# Substitutions in a minibinder against 3-hydroxyanthranilate 3,4-dioxygenase

The target is 3-hydroxyanthranilate 3,4-dioxygenase from *Burkholderia cenocepacia*.

Target sequence: MLSYGKPFNFQRWIDEHVHLLKPPVGNQQVWQDSDFIVTVVGGPNRRTDYHDDPLEEFFYQLRGNAYLNLWIDGKRERVELKEGDVFLLPPHVRHSPQRPESGSACLVIERQRPEGTVDGFEWYCDACGERVHRVELQLKSIVNDLPPLFDAFYESEEKRRCPRCGVVHPGKQGRTD

Starting binder: MTLLEIGKMLPDKRDAVVEEYKRLLTETERAIKASGGDPALVAVRDRLQAEVAEVMKGYKNYH

The predicted pose of the binder on its target:
């Protein structure tokens, strides 16, 4: 039995879901309850947090352009995802996806997390590059609680203070370019 | 359901609510297209969008 259904035209599927591939929703998962988490992500959207995924993430930029801000060896790097590009991000590489274009669409494939693994979300000082804050959670086994952890950071000047240079991270107004 | 009640939901229930709003938005967009832009359906779509926007404030997309 084909539990995930028969093949379908992916471009037509994307056309039929463009109303979700923009704010306020932003993305749509293609299949439910599958080991591969296959999502189409639209725009516009920008963010200042960096994700620490314990597993690989695959990107195929189907429409329009985006980019990933990365932190590699204490240095901010930018990886372009131009229309047509594919990219496989290794585990634990800190990444902050930036999707400035309305009408853009990116195929993102991840795996269901094994029990006991954590995802991390971090902020970095725009002035000196030091990690300002990190939160962790088990995405599969913890009911909740990412928004309260993000809100705790955004609402606290002390959590946003860079431990190296003392500059207060501007939260949602941080650098995205 | 009120915006306050949505904000108090546990994340698992919030995920289910988001998926239901996505379904309703999809059906409403199809109906708008089929009707040539019926203003009543546009109003429904706009209300659904405002409601899901409030739910998304309590939901962090990590993509």
């Amino acid at each position: 039995m084909l539990s995930y259904g028969k093949p379908f035209n992916f471009q037509r599927w994307i056309d039929e879901h463009v109303h979700l591939l923009k704010p306020p929703v932003g993305n749509q998962q293609v299949w439910q309850d599958s080991d591969f988490i296959v999502t189409v992500v639209g725009g516009p959207n920008r963010r200042t947090d960096y994700h620490d995924d314990p597993l690989e993430e695959f990107f195929y930029q189907l429409r329009g352009n985006a980019y990933l801000n990365l932190w590699i060896d204490g240095k901010r790097e930018r990886v372009e995802l131009k229309e047509g590009d594919v990219f496989l991000l290794p585990p634990h590489v800190r990444h902050s996806p930036q999707r400035p274009e309305s009408g853009s669409a990116c195929l993102v494939i991840e795996r269901q997390r094994p029990e006991g693994t954590v995802d991390g979300f971090e902020w970095y000082c725009d002035a000196c590059g030091e990690r300002v804050h990190r939160v962790e959670l088990q995405l599969k086994s913890i009911v909740n609680d990412l928004p309260p952890l993000f809100d705790a950071f955004y609402e606290s000047e002390e959590k946003r203070r860079c431990p190296r240079c003392g500059v207060v991270h501007p939260g949602k107004q941080g650098r995205t370019d | 359901m009120t915006l306050l009640e949505i904000g108090k939901m546990l994340p698992d229930k919030r995920d289910a609510v988001v998926e239901e709003y996505k379904r309703l938005l999809t059906e409403t967009e199809r109906a708008i297209k089929a009707s040539g832009g019926d203003p009543a359906l546009v109003a429904v779509r706009d209300r659904l969008q405002a409601e899901v926007a409030e739910v998304m404030k309590g939901y962090k997309n990590y993509h």

All structures and binding effects described here are computed predictions rather than measurements.

## Mutant 1: P11T, K60W, Y62Q

Problem: In what direction, if any, would P11T, K60W and Y62Q move binding?

Solution: Predicted binding stays about level, so the start remains the running best. In the binder's tail loop, W60 packs against target F121, L139 and F150, where lysine meets L146 and F150. Binder Q62 trades target L139 for a hydrogen bond to E110, while T11 in helix 2 loses proline's contact with target N144. These gains and losses may cancel.

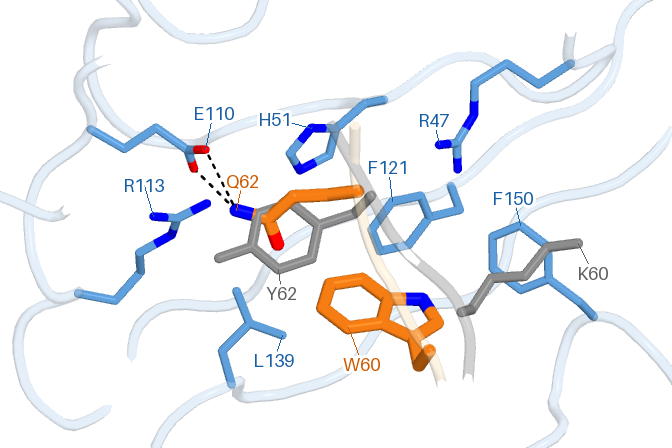
Y62Q and K60W near target H51, E110, F121 and F150, with old side chains gray, new ones orange and target residues blue. Dashes in these pictures mark polar contacts in a single prediction; the text counts only contacts that most of the models share.

## Mutant 2: E19N, K22Y, Y59V

Problem: Are E19N, K22Y and Y59V harmful or helpful to the complex?

Solution: Very harmful, by prediction, and they are dropped. Binder E19 and Y59 only graze the target beforehand, but binder K22, in helix 2, lies against target L20 and V25 and hydrogen-bonds to Q28 and the N27 backbone. Losing that lysine is a plausible cause, though the mutant cannot be placed reliably and no substitution is isolated.

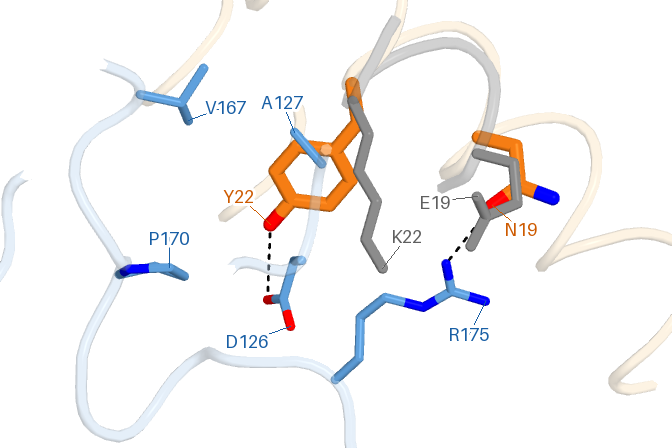
K22Y and E19N, with the old binder laid onto the new pose near target D126, A127, V167, P170 and R175.

## Mutant 3: E29M, K60N, H63N

Problem: What is the verdict on E29M, K60N and H63N?

Solution: Highly beneficial to predicted binding, making this the running best. In helix 2, binder M29 keeps glutamate's contact with target H19 but carries no charge. In the tail, N60 exchanges packing against target L146 and F150 for a hydrogen bond to N45. Binder N63 retains histidine's bond to target E110, meets V108 in place of T39, and bonds through its backbone to R99. This mutant alone cannot apportion the credit.

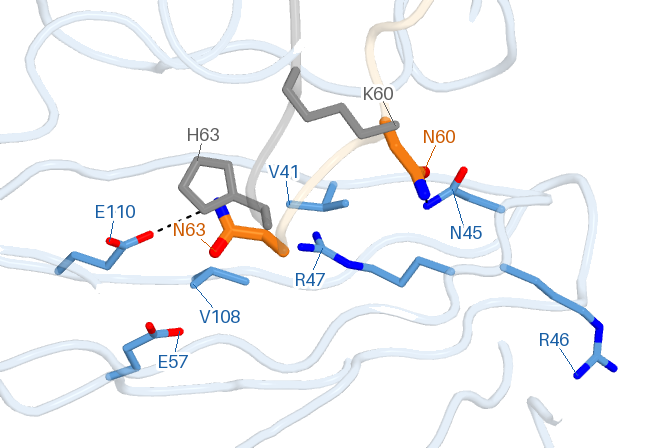
H63N and K60N among target V41, N45, R47, V108 and E110.

## Mutant 4: D12E, K13N

Problem: Would the binder bind better or worse after D12E and K13N?

Solution: Neither; binding is expected to be similar, and the running best stands. In helix 2, E12 turns a glancing contact with target N144 into a backbone hydrogen bond, but binder D15 loses a bond to that same residue, perhaps offsetting it. Binder position 13 has no lasting contact either way.

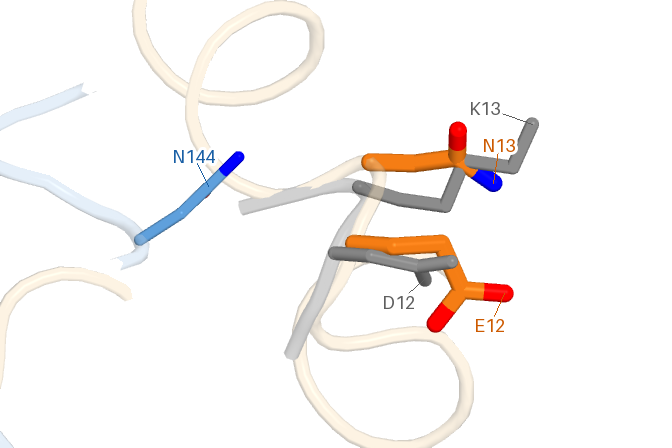
D12E and K13N beside target N144.

## Mutant 5: M29S, N63W

Problem: How would you describe the impact of M29S and N63W on binding?

Solution: Strongly negative, the prediction says, so neither is kept. Binder W63 preserves asparagine's contacts and adds target N27 and I142, while S29 still touches target H19. Serine may cover that histidine less well than methionine, or the bulky tryptophan may nudge the binder, whose D15 loses its bonds to target N144.

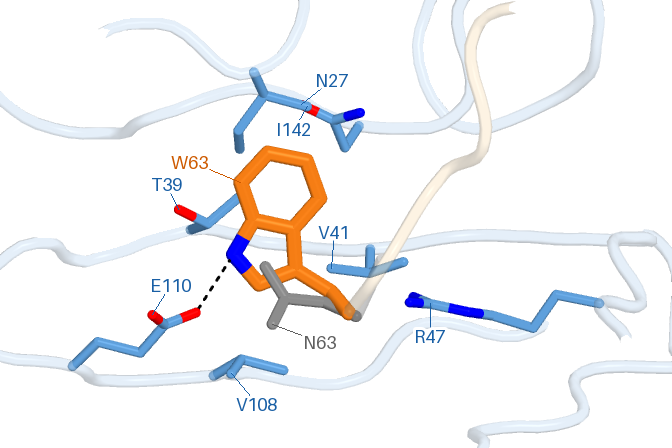
N63W among target N27, V41, V108, E110 and I142.

## Mutant 6: D15A, N61A

Problem: Does the D15A, N61A mutant bind more tightly than the running best?

Solution: No, modelled binding is essentially unchanged, and the mutant is set aside. Binder A15 gives up side-chain hydrogen bonds to target S141 and N144, and binder A61 the bond to target N27. Their backbones still bond to target N144 and R47 respectively, which may explain why these polar side chains are dispensable here.

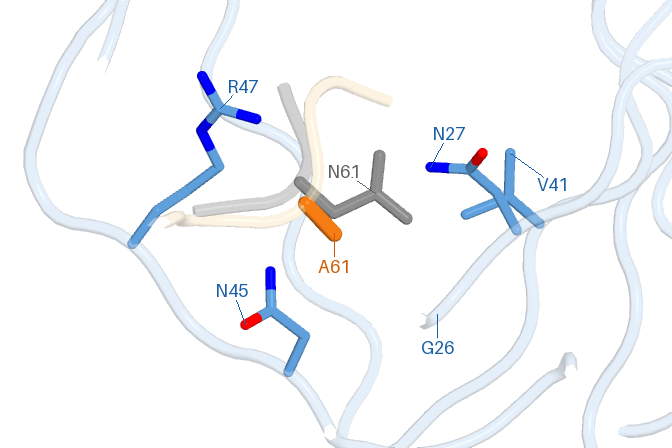
N61A near target N27, N45 and R47.

## Mutant 7: Q49I

Problem: Which way, if any, would Q49I move binding?

Solution: Computed binding stays put, as does the running best. Binder Q49, in helix 3, only brushes target K22 and P24, whereas the nonpolar isoleucine settles against the P24 ring. However, the binder shifts and helix 2 loses contacts with target S141 and V143, possibly cancelling the local gain.

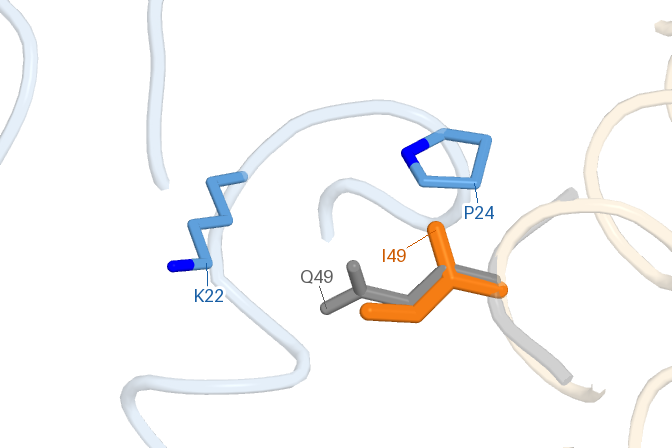
Q49I beside target K22 and P24.

## Mutant 8: D15E, Y59F

Problem: Do D15E and Y59F harm or help the complex?

Solution: Neither; they are predicted to be roughly neutral and are not adopted. Binder E15 still reaches target S141, V143 and N144. Lacking a hydroxyl, binder F59 loses the hydrogen bond to target N27 but keeps its ring against I142 and V143, suggesting that the bond matters little in this arrangement.

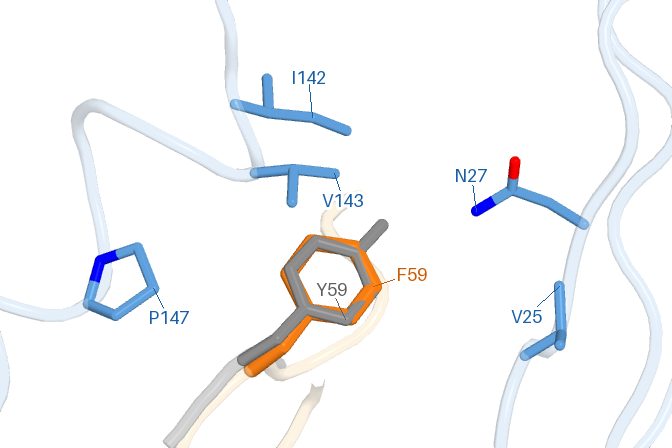
Y59F near target N27, I142 and V143.

## Mutant 9: R14L, L25N

Problem: Your verdict on R14L and L25N?

Solution: Severely detrimental to predicted binding, so both helix 2 substitutions are discarded. Binder L14 leaves target V143 for P147 and a backbone bond to N144. Binder N25 touches target H19 instead of L20, and nearby binder K22 and T26 lose packing against target V25 and H19. Breaking a hydrophobic leucine pairing with a polar amide may be the cost, although R14L could share the blame.

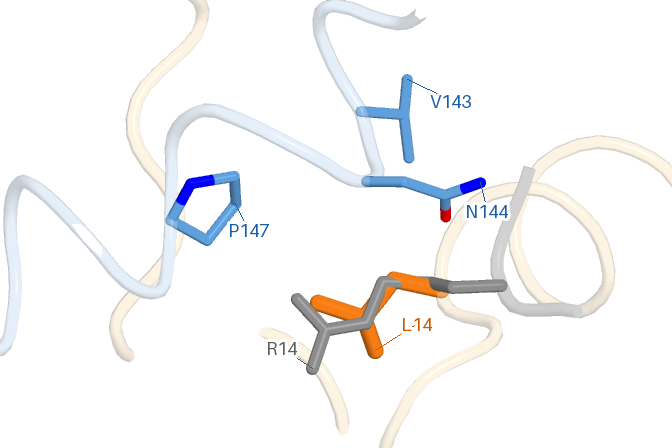
R14L beside target V143, N144 and P147.

## Mutant 10: M29E

Problem: Would binding be better or worse after M29E?

Solution: Far worse, as modelled, and methionine stays. This reversal isolates one substitution from mutant 3 and shows that binder M29 matters to the running best. Its uncharged, flexible side chain probably suits the ring of target H19 better than a carboxylate, which is costly to withdraw from water. The mutant's placement is too uncertain for its contacts to confirm this.

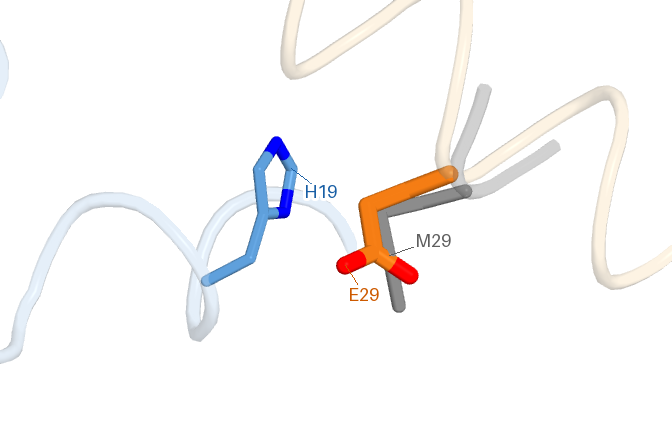
M29E with target H19.

## Mutant 11: Q49S, N63M

Problem: What impact would you expect from Q49S and N63M?

Solution: A negative one on predicted binding, so the running best holds. Binder S49 remains marginal beside target P24. Binder M63 adds packing against target T39 but loses the hydrogen bond to E110, and binder D15 lets go of target N144. The contacts do not establish which change is responsible.

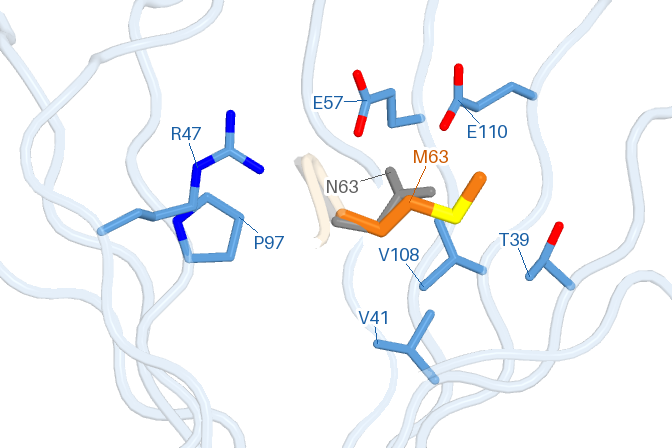
N63M among target T39, V41, V108 and E110.

## Mutant 12: G58Y

Problem: Does the G58Y mutant hold the target more tightly than the running best?

Solution: No, predicted affinity is much the same, and glycine stays. In the binder's tail, G58 skims target P147 and D151, while tyrosine rests against P147 and hydrogen-bonds to D145. The binder also shifts, its R14 forming a salt bridge with target D145 as helix 2 loses contacts with target S141 and V143. This looks like an even exchange.

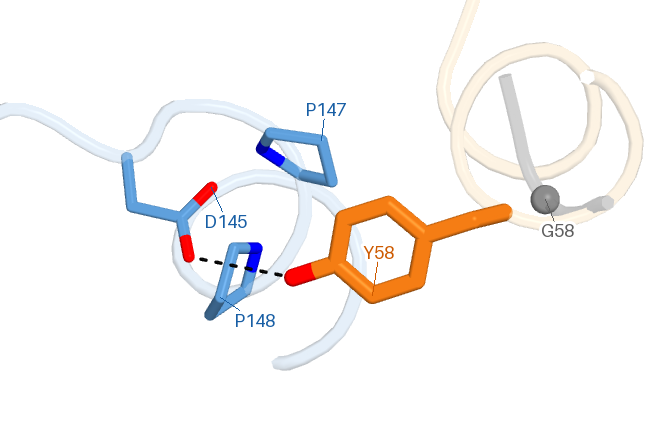
G58Y near target D145, P147 and P148, with the old binder superimposed on the new pose.

## Mutant 13: D12E, M29E, N61A

Problem: In what direction, if any, would D12E, M29E and N61A take binding?

Solution: Downward, by prediction, and none is retained. Binder E12 gains a backbone bond to target N144, A61 loses target N27 but meets F150, and binder E29 still touches target H19. Since D12E and N61A each appear in a neutral mutant and M29E hurts alone, losing methionine is the likeliest cause.

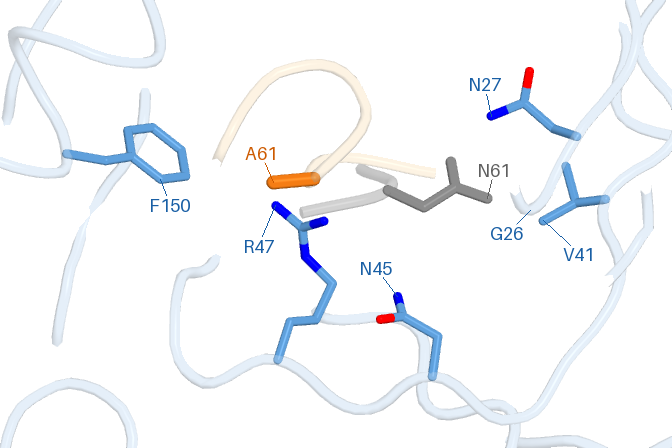
N61A near target N27, N45, R47 and F150.

## Mutant 14: K57G

Problem: Is K57G harmful or helpful to the complex?

Solution: Helpful to computed binding, and this becomes the running best. Neither lysine nor glycine at this binder loop position keeps in contact with the target. Yet nearby binder Y59 leaves target N27, I142 and V143 to lie against P147 and F150 and hydrogen-bond to D151. Glycine allows backbone angles that other residues disfavor, so it may let the tail settle more comfortably.

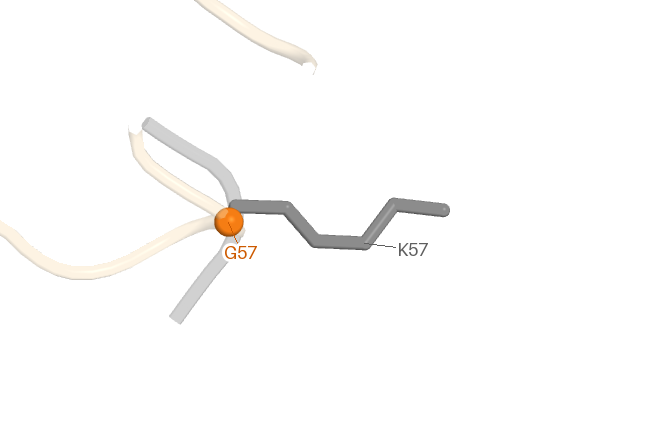
K57G, with no target residue close enough to be drawn.

## Mutant 15: Q49E, N63I

Problem: What verdict would you give Q49E and N63I?

Solution: Beneficial to predicted binding, and both are kept. Where glutamine hardly makes contact, binder E49 forms a salt bridge with target K22 and packs against P24. Binder N63, which in the running best hydrogen-bonds to target E57, H95, E110 and R99, gives way to an isoleucine nestled against target N27, T39, V41 and V108.

Charge pairing, nonpolar packing or both may contribute. Hydrophobicity at binder position 63 is no guarantee, since the mutants carrying methionine or tryptophan there fare worse. Isoleucine's compact, branched shape may fit better, but none of these is tested alone.

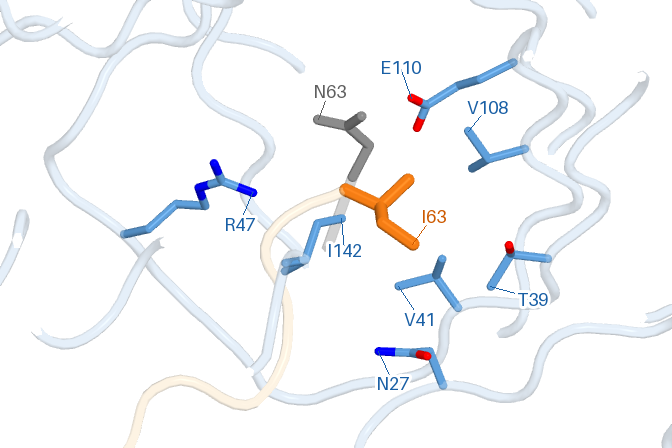
N63I among target N27, T39, V41 and V108.

## The resulting design

The overall best is mutant 15, which carries E29M, Q49E, K57G, K60N and H63I relative to the start. It is predicted to bind far better than the starting binder, and its interface is modelled with confidence.

Final binder: MTLLEIGKMLPDKRDAVVEEYKRLLTETMRAIKASGGDPALVAVRDRLEAEVAEVMGGYNNYI

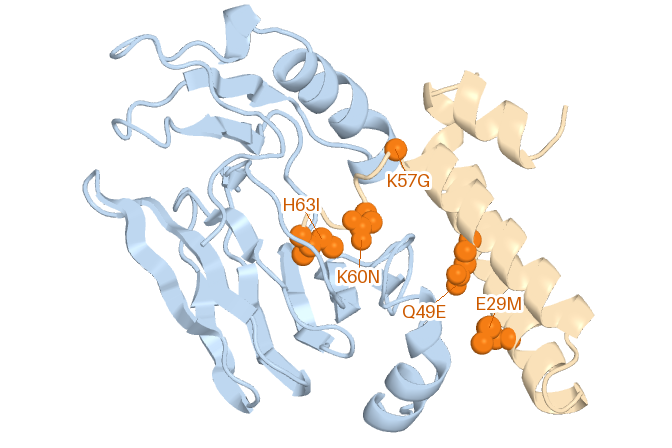
The whole final complex, with the target pale blue, the binder pale orange and side chains that differ from the start as orange spheres.

## What this target wants from a binder

Along binder helix 2, the predictions favor methionine at 29 against target H19, the best-isolated side-chain preference at the interface. They also support keeping binder L25 against target L20, and binder K22, whose long chain packs while its tip can donate hydrogen bonds. Binder T26 bonds to target H19 but is untested. Binder positions 12, 14 and 15 hold target V143 and N144 partly through the backbone, and 12 and 15 tolerate the substitutions tried.

In helix 3 and the tail, the favored design has an acid at binder position 49 facing target K22, glycine at 57, and tyrosine at 59 against target P147, F150 and D151. Binder positions 60 to 62 make backbone bonds to target N27 and R47, and a branched nonpolar residue at 63 meets target V41 and V108. The choices at binder positions 49, 60 and 63 are supported only in combination.

The predictions argue against glutamate at binder position 29 and, less directly, against serine there, tyrosine at 22, asparagine at 25, and tryptophan or methionine at 63. They show no reward for added packing at 49 or 58 that shifts the binder and costs contacts elsewhere.